# Mutations in a minibinder designed against an FHA domain-containing protein

The target is an FHA domain-containing protein from Pseudomonadota.

Target sequence: MGRRRPHAAAALPASSGSDSGRTERLVRRQIGIDPVVGWLVCLAGPERGADYRLHSERNFIGRGEGMDVRIASDKTVSRENHVSISFDPKKESFRLLPGGGRGLVYLNGEELVAPTPLADGDRIELGETLLLFVPLCGRGGFRWEAAPPPLVDAD

Starting binder sequence: QSIEEALKKFAKTFERLIKELGVSESREKEVYKEMKKAAEYYKNGDIENFYFSSQKMMDIIFGHRRR

Predicted starting complex, target first:
């Protein structure tokens, strides 16, 4: 699992900090993995039909084995960090960030030149690959930190 | 944001995905069945099963697994 996001086995300490981080830590404890905050769906290219999970913080996208989103079959995609997607758990928003290399990225047909907000249904093109962005979390959407009401009756 | 608003957005996202991809009627029915389960899990505080149901909805839509 490289250096990205190893699963933590230890329980997190009780905290008086921000609620957004506390909830995500509790879910990690319960299921032992980072919760999915959204997906990328490959609409065109060598991996058409694949989906890729996105988690909180940085998700590096590239052909290489160590990438969070690995587009292994598209040789025109950079090995490392062709582009990345971040989810800011505090602001509950996604951004698309260009990598530092020569590979171009298009967001909805326009060249990505700087970190740019991502919205539901945005289309991202890199190499021969076209990706659809599908959020699960975000402002106005699902929140891992939103506590459902306690059960009051047995089902 | 309320639980109802979050569930509405969750449903709208998948409904749009189904329409954009031209998912078969059979798979569409399976997705809605699983979506109802996911909503129930979320309302009951069963976060683990909500997570797995959400992933299953994606699996049904694409009918594929990663290589």
């Amino acid at each position: 699992m490289g250096r990205r996001r190893p699963h933590a086995a230890a329980a997190l300490p009780a905290s008086s900090g921000s609620d957004s981080g506390r909830t995500e830590r509790l879910v990690r404890r319960q299921i032992g993995i980072d919760p999915v905050v959204g997906w990328l769906v490959c609409l065109a290219g060598p991996e058409r039909g694949a989906d890729y999970r996105l988690h909180s913080e940085r998700n590096f996208i590239g052909r290489g084995e160590g990438m969070d989103v690995r587009i292994a079959s598209d040789k025109t995609v950079s090995r490392e960090n062709h582009v990345s997607i971040s989810f800011d758990p505090k602001k509950e928003s996604f951004r698309l960030l260009p990598g530092g290399g020569r590979g171009l990225v298009y967001l909805n047909g326009e060249e990505l030149v700087a970190p740019t907000p991502l919205a539901d249904g945005d289309r991202i093109e890199l190499g021969e690959t076209l990706l659809l962005f599908v959020p699960l979390c975000g402002r106005g959407g699902f929140r891992w930190e939103a506590a459902p009401p306690p059960l009051v009756d047995a089902d | 944001q309320s639980i109802e608003e979050a569930l509405k957005k969750f449903a709208k996202t998948f409904e749009r995905l189904i329409k954009e991809l031209g998912v078969s009627e059979s798979r569409e029915k399976e997705v809605y069945k699983e979506m109802k389960k996911a909503a129930e899990y979320y309302k009951n505080g069963d976060i683990e099963n909500f997570y797995f149901s959400s992933q299953k909805m994606m699996d049904i839509i694409f009918g594929h697994r990663r290589r």

All structures and binding outcomes described here come from computation, and none is an experimental measurement.

## 1. Glu48→Gln

The calculation rates Glu48→Gln about level with the starting design, which remains the baseline. In binder helix 3, either side chain rests against target Ile31, so the negative charge appears unnecessary for this nonpolar contact. Elsewhere, binder Phe50 loses contact with target Trp144.

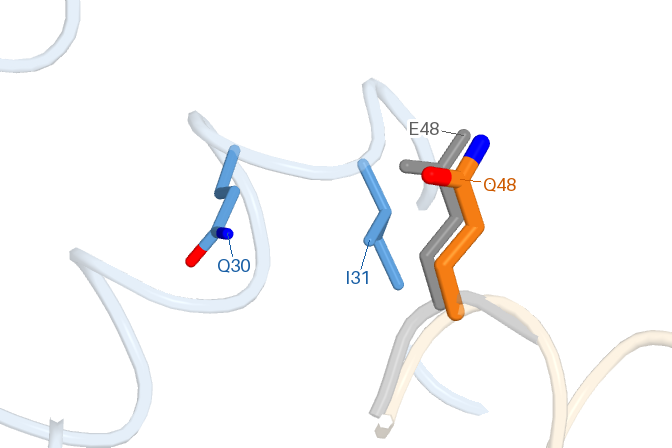
Glu48→Gln is shown near Gln30 and Ile31, with the old side chain in gray, the new one in orange and target residues in blue. Each close-up shows one of several predicted models, with close polar atoms joined by dashes; the description keeps to bonds found in a majority of the models.

## 2. Met58→Glu + Arg65→Met

Met58→Glu + Arg65→Met is favored by the calculation and becomes the baseline. Met58, in helix 3, only packs against target Trp39. Glutamate keeps that contact and adds a hydrogen bond to Trp39 and a salt bridge to target Arg53, plausibly outweighing repulsion from target Asp51 nearby. In the C-terminal tail, Met65 lies against target Gly49, whereas arginine had no stable partner.

The binder also shifts: its Lys9 and Thr13 lose hydrogen bonds, and Thr13 gains contact with target Leu136. This variant alone cannot divide the credit between the mutations.

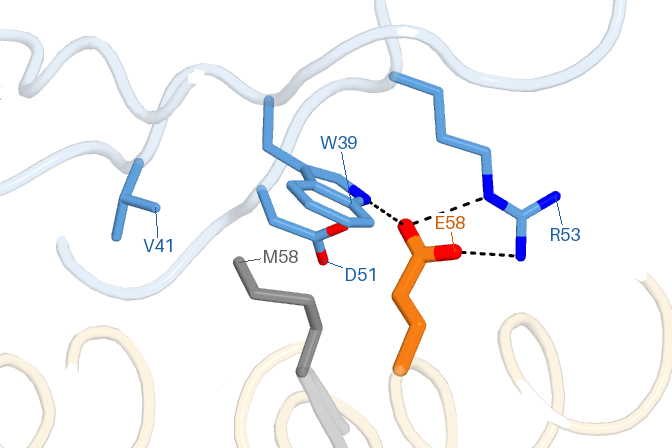
Met58→Glu is shown with target Trp39, Val41, Asp51 and Arg53.

## 3. Glu20→Arg

The calculation strongly favors Glu20→Arg, which is carried forward. In the baseline, this helix 1 glutamate only grazes target Arg123 and Leu132. Arginine forms a salt bridge with target Asp120 and packs against Leu132. The gain probably reflects a side chain that offers both a positive tip for the acid and a long aliphatic stem for the leucine.

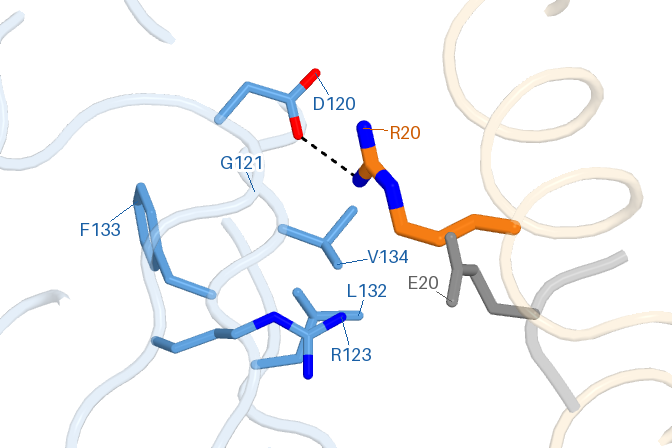
Glu20→Arg is shown with target residues including Asp120, Arg123 and Leu132.

## 4. Ala6→Val

Ala6→Val is strongly disfavored and is dropped. Both residues pack against target Phe142 from helix 1, but the variant loses the contacts of binder Thr13 with target Trp39 and binder Tyr42 with Phe142. Valine branches close to the backbone and suits helices less well than alanine, so it may disturb the surrounding fit.

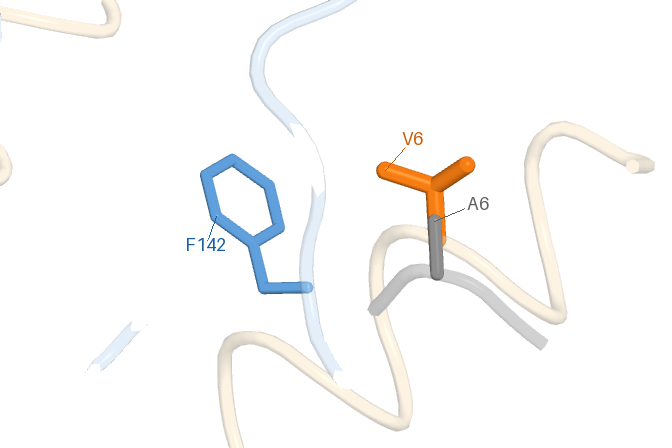
Ala6→Val is shown beside target Phe142.

## 5. Ala6→Asn

Ala6→Asn is favored by the calculation, giving a new baseline. Asparagine retains alanine's contact with target Phe142 and adds a hydrogen bond to the backbone of target Arg143. The pose shifts, and binder Gln1 and Lys9 gain hydrogen bonds to the backbone of target Gly141 and Gly140, respectively. This target loop seems to reward a polar partner, which neither alanine nor valine supplies.

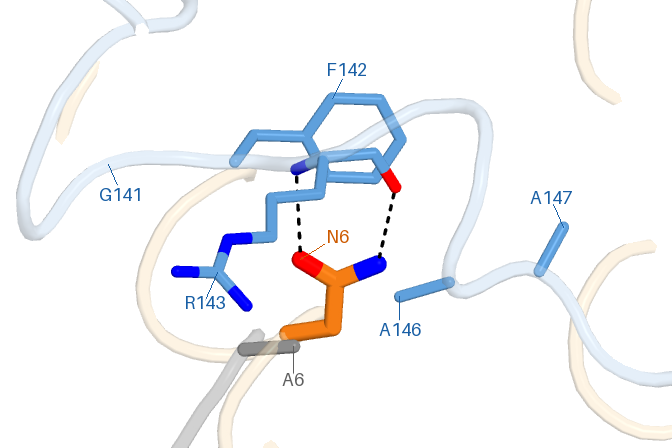
Ala6→Asn is shown with target residues including Gly141, Phe142 and Arg143.

## 6. Phe10→Val + Glu48→Asp

The calculation strongly disfavors Phe10→Val + Glu48→Asp, and neither mutation is kept. Val10, in helix 1, still touches target Phe142, but offers less surface than the aromatic ring it replaces. The shorter Asp48 loses glutamate's contact with target Ile31 and only brushes target Gln30. Either loss of packing could account for the decline.

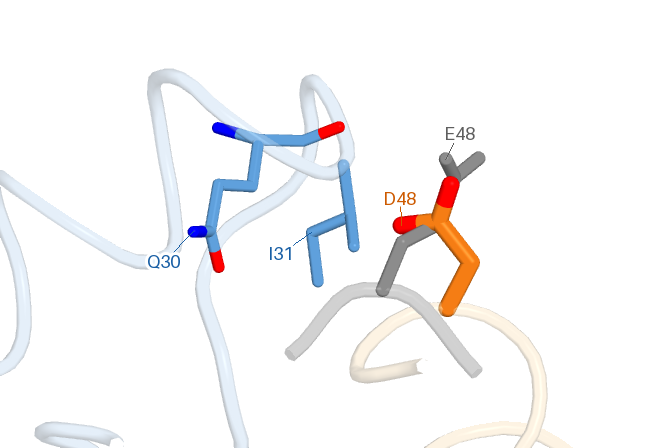
Glu48→Asp is shown near target Gln30 and Ile31.

## 7. Lys43→Arg

Lys43→Arg is neither favored nor disfavored, so the baseline stands. This helix 2 position is peripheral: lysine grazes target Pro148, and arginine grazes target Leu151. New contacts of binder Asn6 with target Arg143 and binder Arg66 with target Ala50 bring no clear benefit.

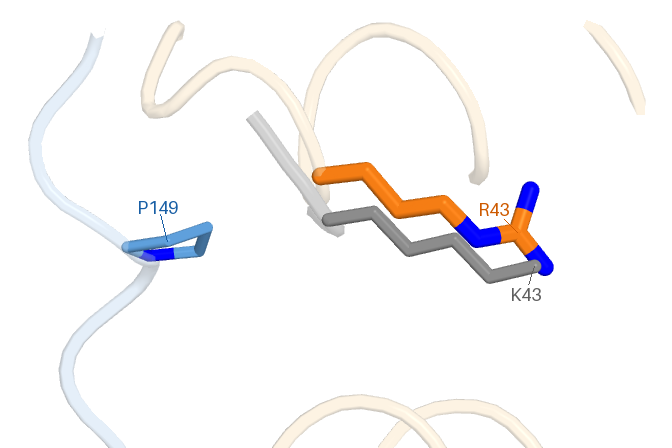
Lys43→Arg is shown near target Pro149.

## 8. Phe50→Lys

Phe50→Lys is strongly disfavored by the calculation and is discarded. From helix 3, phenylalanine packs against target Phe142 and Trp144, whereas lysine makes only marginal contact with Trp144. The binder moves, bringing its Ser54 against Trp144 and separating its Tyr42 from target Pro148. A flexible, charged chain is probably a poor substitute for a ring in this aromatic cluster.

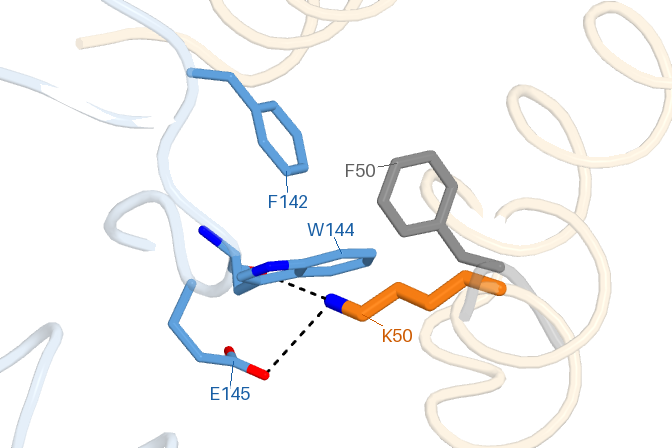
Phe50→Lys is shown with target Phe142, Trp144 and Glu145.

## 9. Ser54→Lys

The calculation favors Ser54→Lys, and the variant becomes the baseline. One helical turn beyond binder Phe50, serine scarcely reaches target Trp144, while lysine packs against it. Binder Asn6 also gains contact with target Arg143. Lysine likely helps through its length, adding contact with the tryptophan ring while Phe50 stays in place.

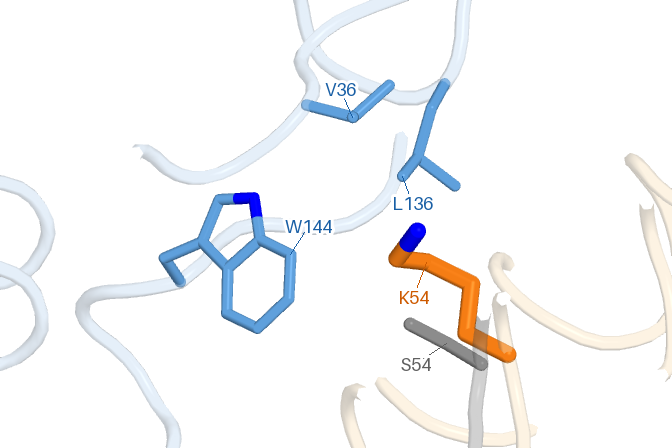
Ser54→Lys is shown with target Val36, Leu136 and Trp144.

## 10. Met65→Arg

Met65→Arg, which restores the original tail residue, leaves the calculated outcome essentially unchanged, and methionine stays. Both side chains lie against target Gly49, although binder Asn6 loses its packing on target Arg143. The neutral reversion suggests that Glu58 supplied most of the gain in variant 2, with the caveat that the binder has since changed elsewhere.

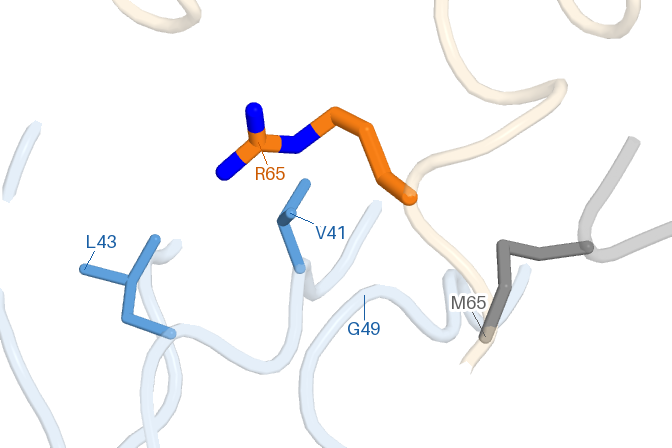
Met65→Arg is shown near target Val41, Leu43 and Gly49, with the old binder superimposed on the new pose.

## 11. Phe62→Gln

The calculation strongly disfavors Phe62→Gln, which is not retained. Late in helix 3, phenylalanine covers target Trp39, Val41 and Asp51. With glutamine, no reliable binding pose is predicted, so new contacts cannot be assigned. A polar amide presumably cannot replace the broad nonpolar face of the ring on these target strands.

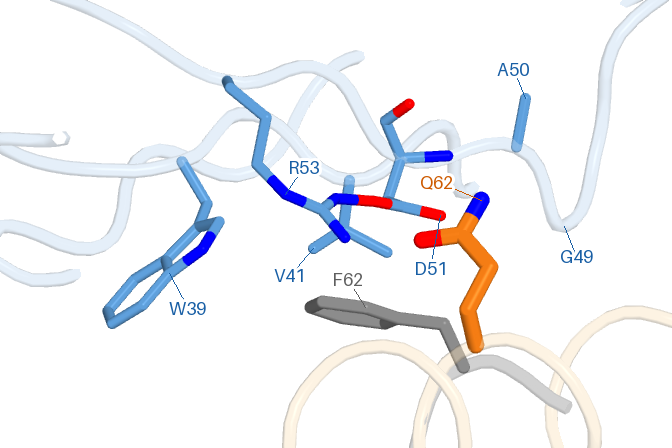
Phe62→Gln is shown with target residues including Trp39, Val41 and Asp51, with the variant superimposed on the earlier design's pose.

## 12. Ile47→Met + Asp59→Lys

Ile47→Met + Asp59→Lys comes out about even with the baseline and is not adopted. Both positions lie in helix 3. Methionine trades isoleucine's contact with target Val27 for target Trp144 and Ala147. Lys59 gives up aspartate's salt bridge to target Arg53 and finds no lasting partner, while binder Asn6 loses its packing on target Arg143. The mutations may each be tolerated, or their effects may cancel.

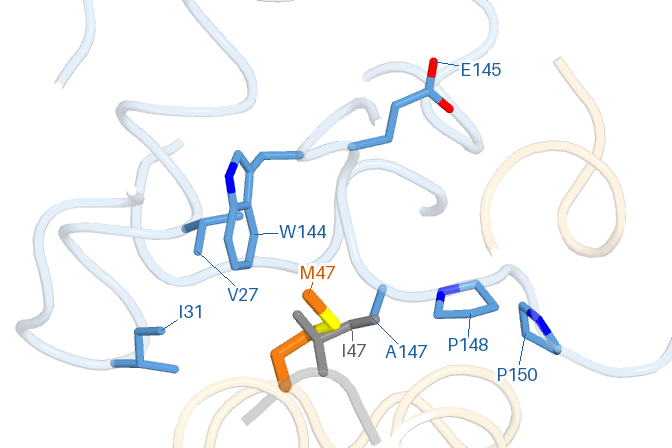
Ile47→Met is shown with target residues including Val27, Trp144 and Ala147.

## 13. Tyr51→Gln

The calculation shows no clear preference for Tyr51→Gln, so tyrosine remains. Glutamine packs against the same target residues, Ile33 and Trp144, from helix 3. An aromatic ring therefore seems optional at this position.

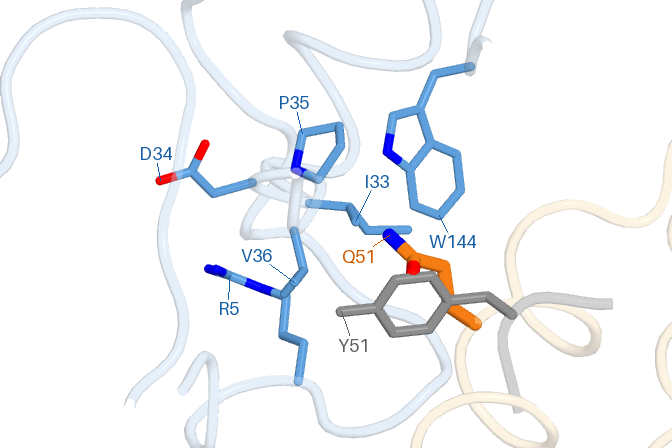
Tyr51→Gln is shown with target residues including Ile33, Pro35 and Trp144.

## 14. Phe10→Ile + Phe62→Glu

Phe10→Ile + Phe62→Glu is strongly disfavored, and the baseline is kept. In the baseline, Phe10 contacts target Phe142, and Phe62 contacts target Trp39, Val41 and Asp51. The variant removes both rings and has no dependable pose. Glutamate could be repelled by Asp51, and variant 11 shows that replacing Phe62 alone can be this damaging, so the effect of Ile10 is unresolved.

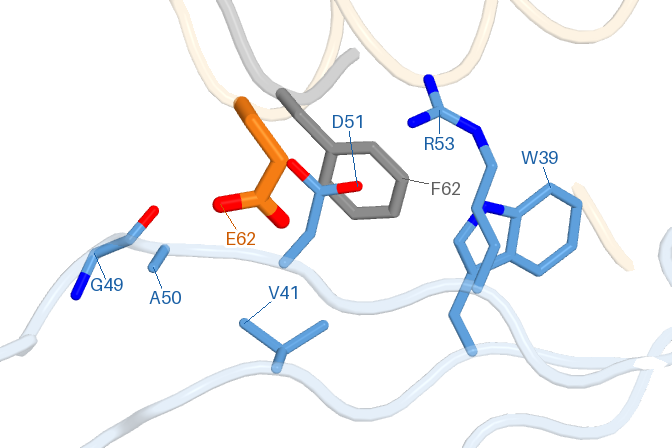
Phe62→Glu is shown with target residues including Trp39, Val41 and Asp51.

## 15. Arg66→Gln

Arg66→Gln makes little difference to the calculation and is not carried forward. The tail arginine forms a salt bridge with target Asp51, whereas glutamine only skims target Gly49, Ala50 and Asp51. The bridge apparently contributes little, perhaps because the tail is mobile and exposed to water.

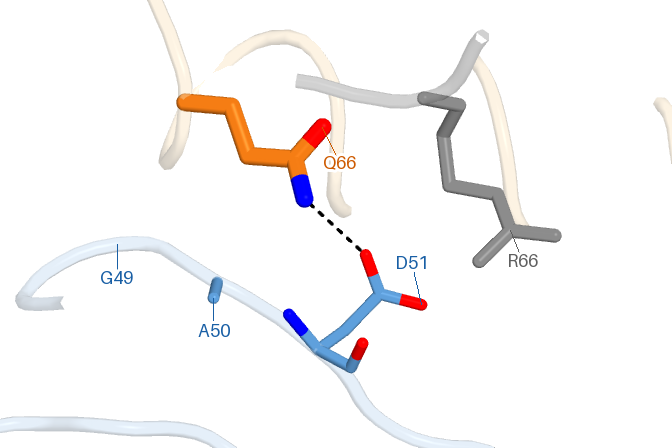
Arg66→Gln is shown near target Gly49, Ala50 and Asp51, with the old binder superimposed on the new pose.

## 16. Phe62→Met

Phe62→Met is strongly disfavored by the calculation, and phenylalanine stays. Methionine reaches the same target residues: Trp39, Val41 and Asp51. Elsewhere, binder Arg16 gains packing on target Asp120, and binder Asn6 loses packing on target Arg143. These contacts do not explain so large a decline, though a flexible chain may fit less closely than a flat ring.

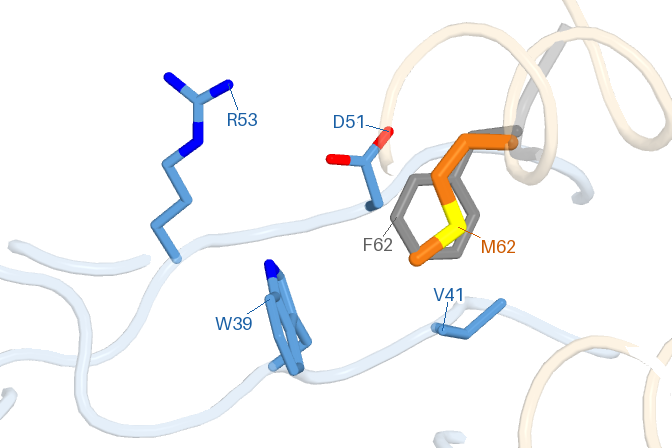
Phe62→Met is shown with target Trp39, Val41, Asp51 and Arg53.

## 17. Arg66→His

With Arg66→His, the calculation is again indifferent, and the baseline is unchanged. Histidine loses the salt bridge to target Asp51 and makes only glancing contact with target Arg48 and Gly49. As with glutamine, the result suggests that this charge pair is dispensable.

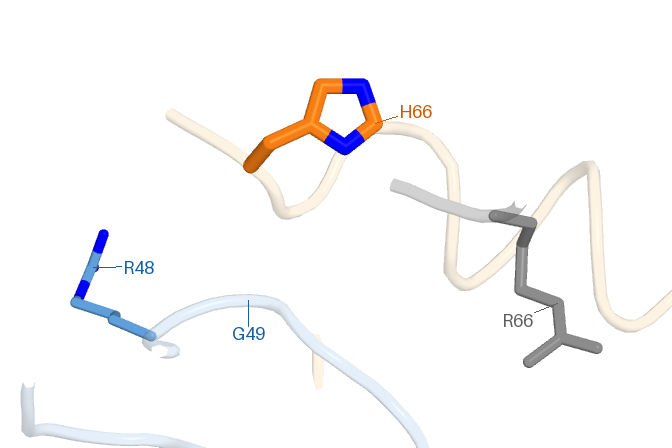
Arg66→His is shown near target Arg48 and Gly49, with the old binder superimposed on the new pose.

## 18. Phe62→Leu

The calculation strongly disfavors Phe62→Leu, which is set aside. Leucine keeps the contacts with target Trp39 and Asp51 but loses target Val41. A new contact between binder Tyr51 and target Pro35 does not compensate. Together with the methionine result, this suggests that the site needs the size and shape of the ring as well as its hydrophobicity.

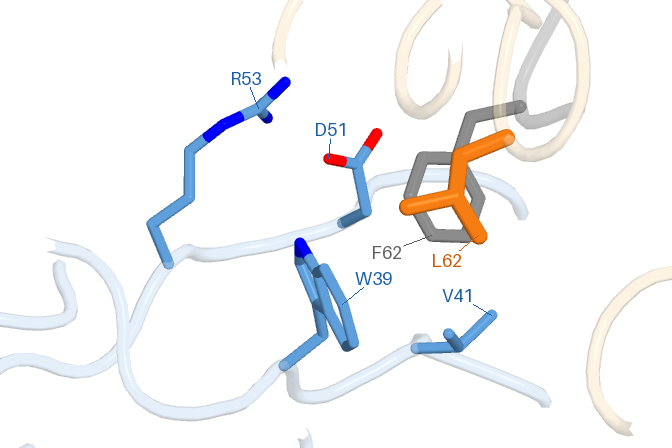
Phe62→Leu is shown with target Trp39, Val41, Asp51 and Arg53.

## 19. Gly45→Met + Glu48→Phe

Gly45→Met + Glu48→Phe is strongly disfavored, and both mutations are dropped. In the baseline, Gly45 sits in the loop between helices 2 and 3, just within reach of target Pro148, and Glu48 rests against target Ile31. The variant yields no reliable pose. Losing glycine may strain the turn, or phenylalanine may crowd Ile31, but the two effects cannot be separated.

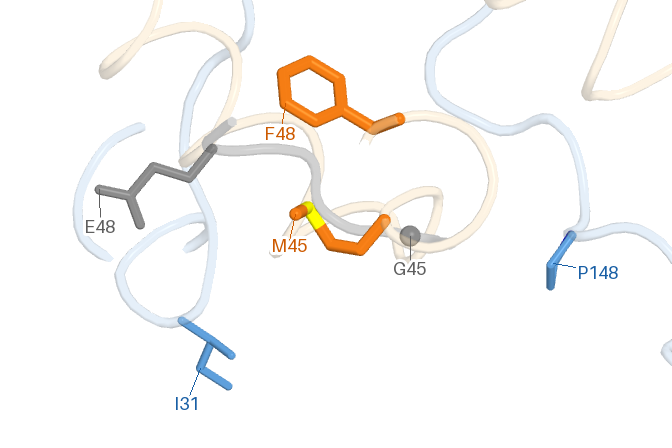
Gly45→Met + Glu48→Phe is shown with target Ile31 and Pro148.

## Final design and target preferences

The best design is variant 9, which carries Ala6→Asn + Glu20→Arg + Ser54→Lys + Met58→Glu + Arg65→Met. The calculation strongly favors it over the starting design and predicts its interface with confidence.

Final binder sequence: QSIEENLKKFAKTFERLIKRLGVSESREKEVYKEMKKAAEYYKNGDIENFYFSKQKMEDIIFGHMRR

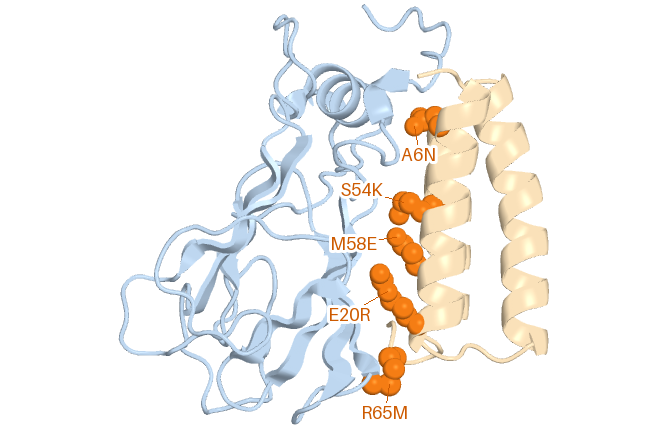
The final complex is shown with the target in pale blue, the binder in pale orange and side chains that differ from the start as orange spheres.

The predictions favor a binder whose first and third helices cover the target's aromatic residues. Binder Phe62 lies on target Trp39 and Val41, and no tested replacement is tolerated. Binder Phe50 meets target Phe142 and Trp144, supported by the long side chain of Lys54 on Trp144. Binder Phe10 also meets Phe142 and is prudent to keep, although it is never mutated alone.

Around this core, the predictions favor polar side chains matched to their partners: Arg20 for target Asp120 and Leu132, Glu58 for target Trp39 and Arg53, and Asn6 for the backbone of target Arg143. Binder positions 43, 51, 65 and 66 accept the substitutions tested, and position 48 accepts glutamine.

The calculation argues against removing the ring at binder position 62, placing lysine at 50 or placing valine at 6. It also disfavors shortening residues 10 and 48 together, or enlarging 45 and 48 together.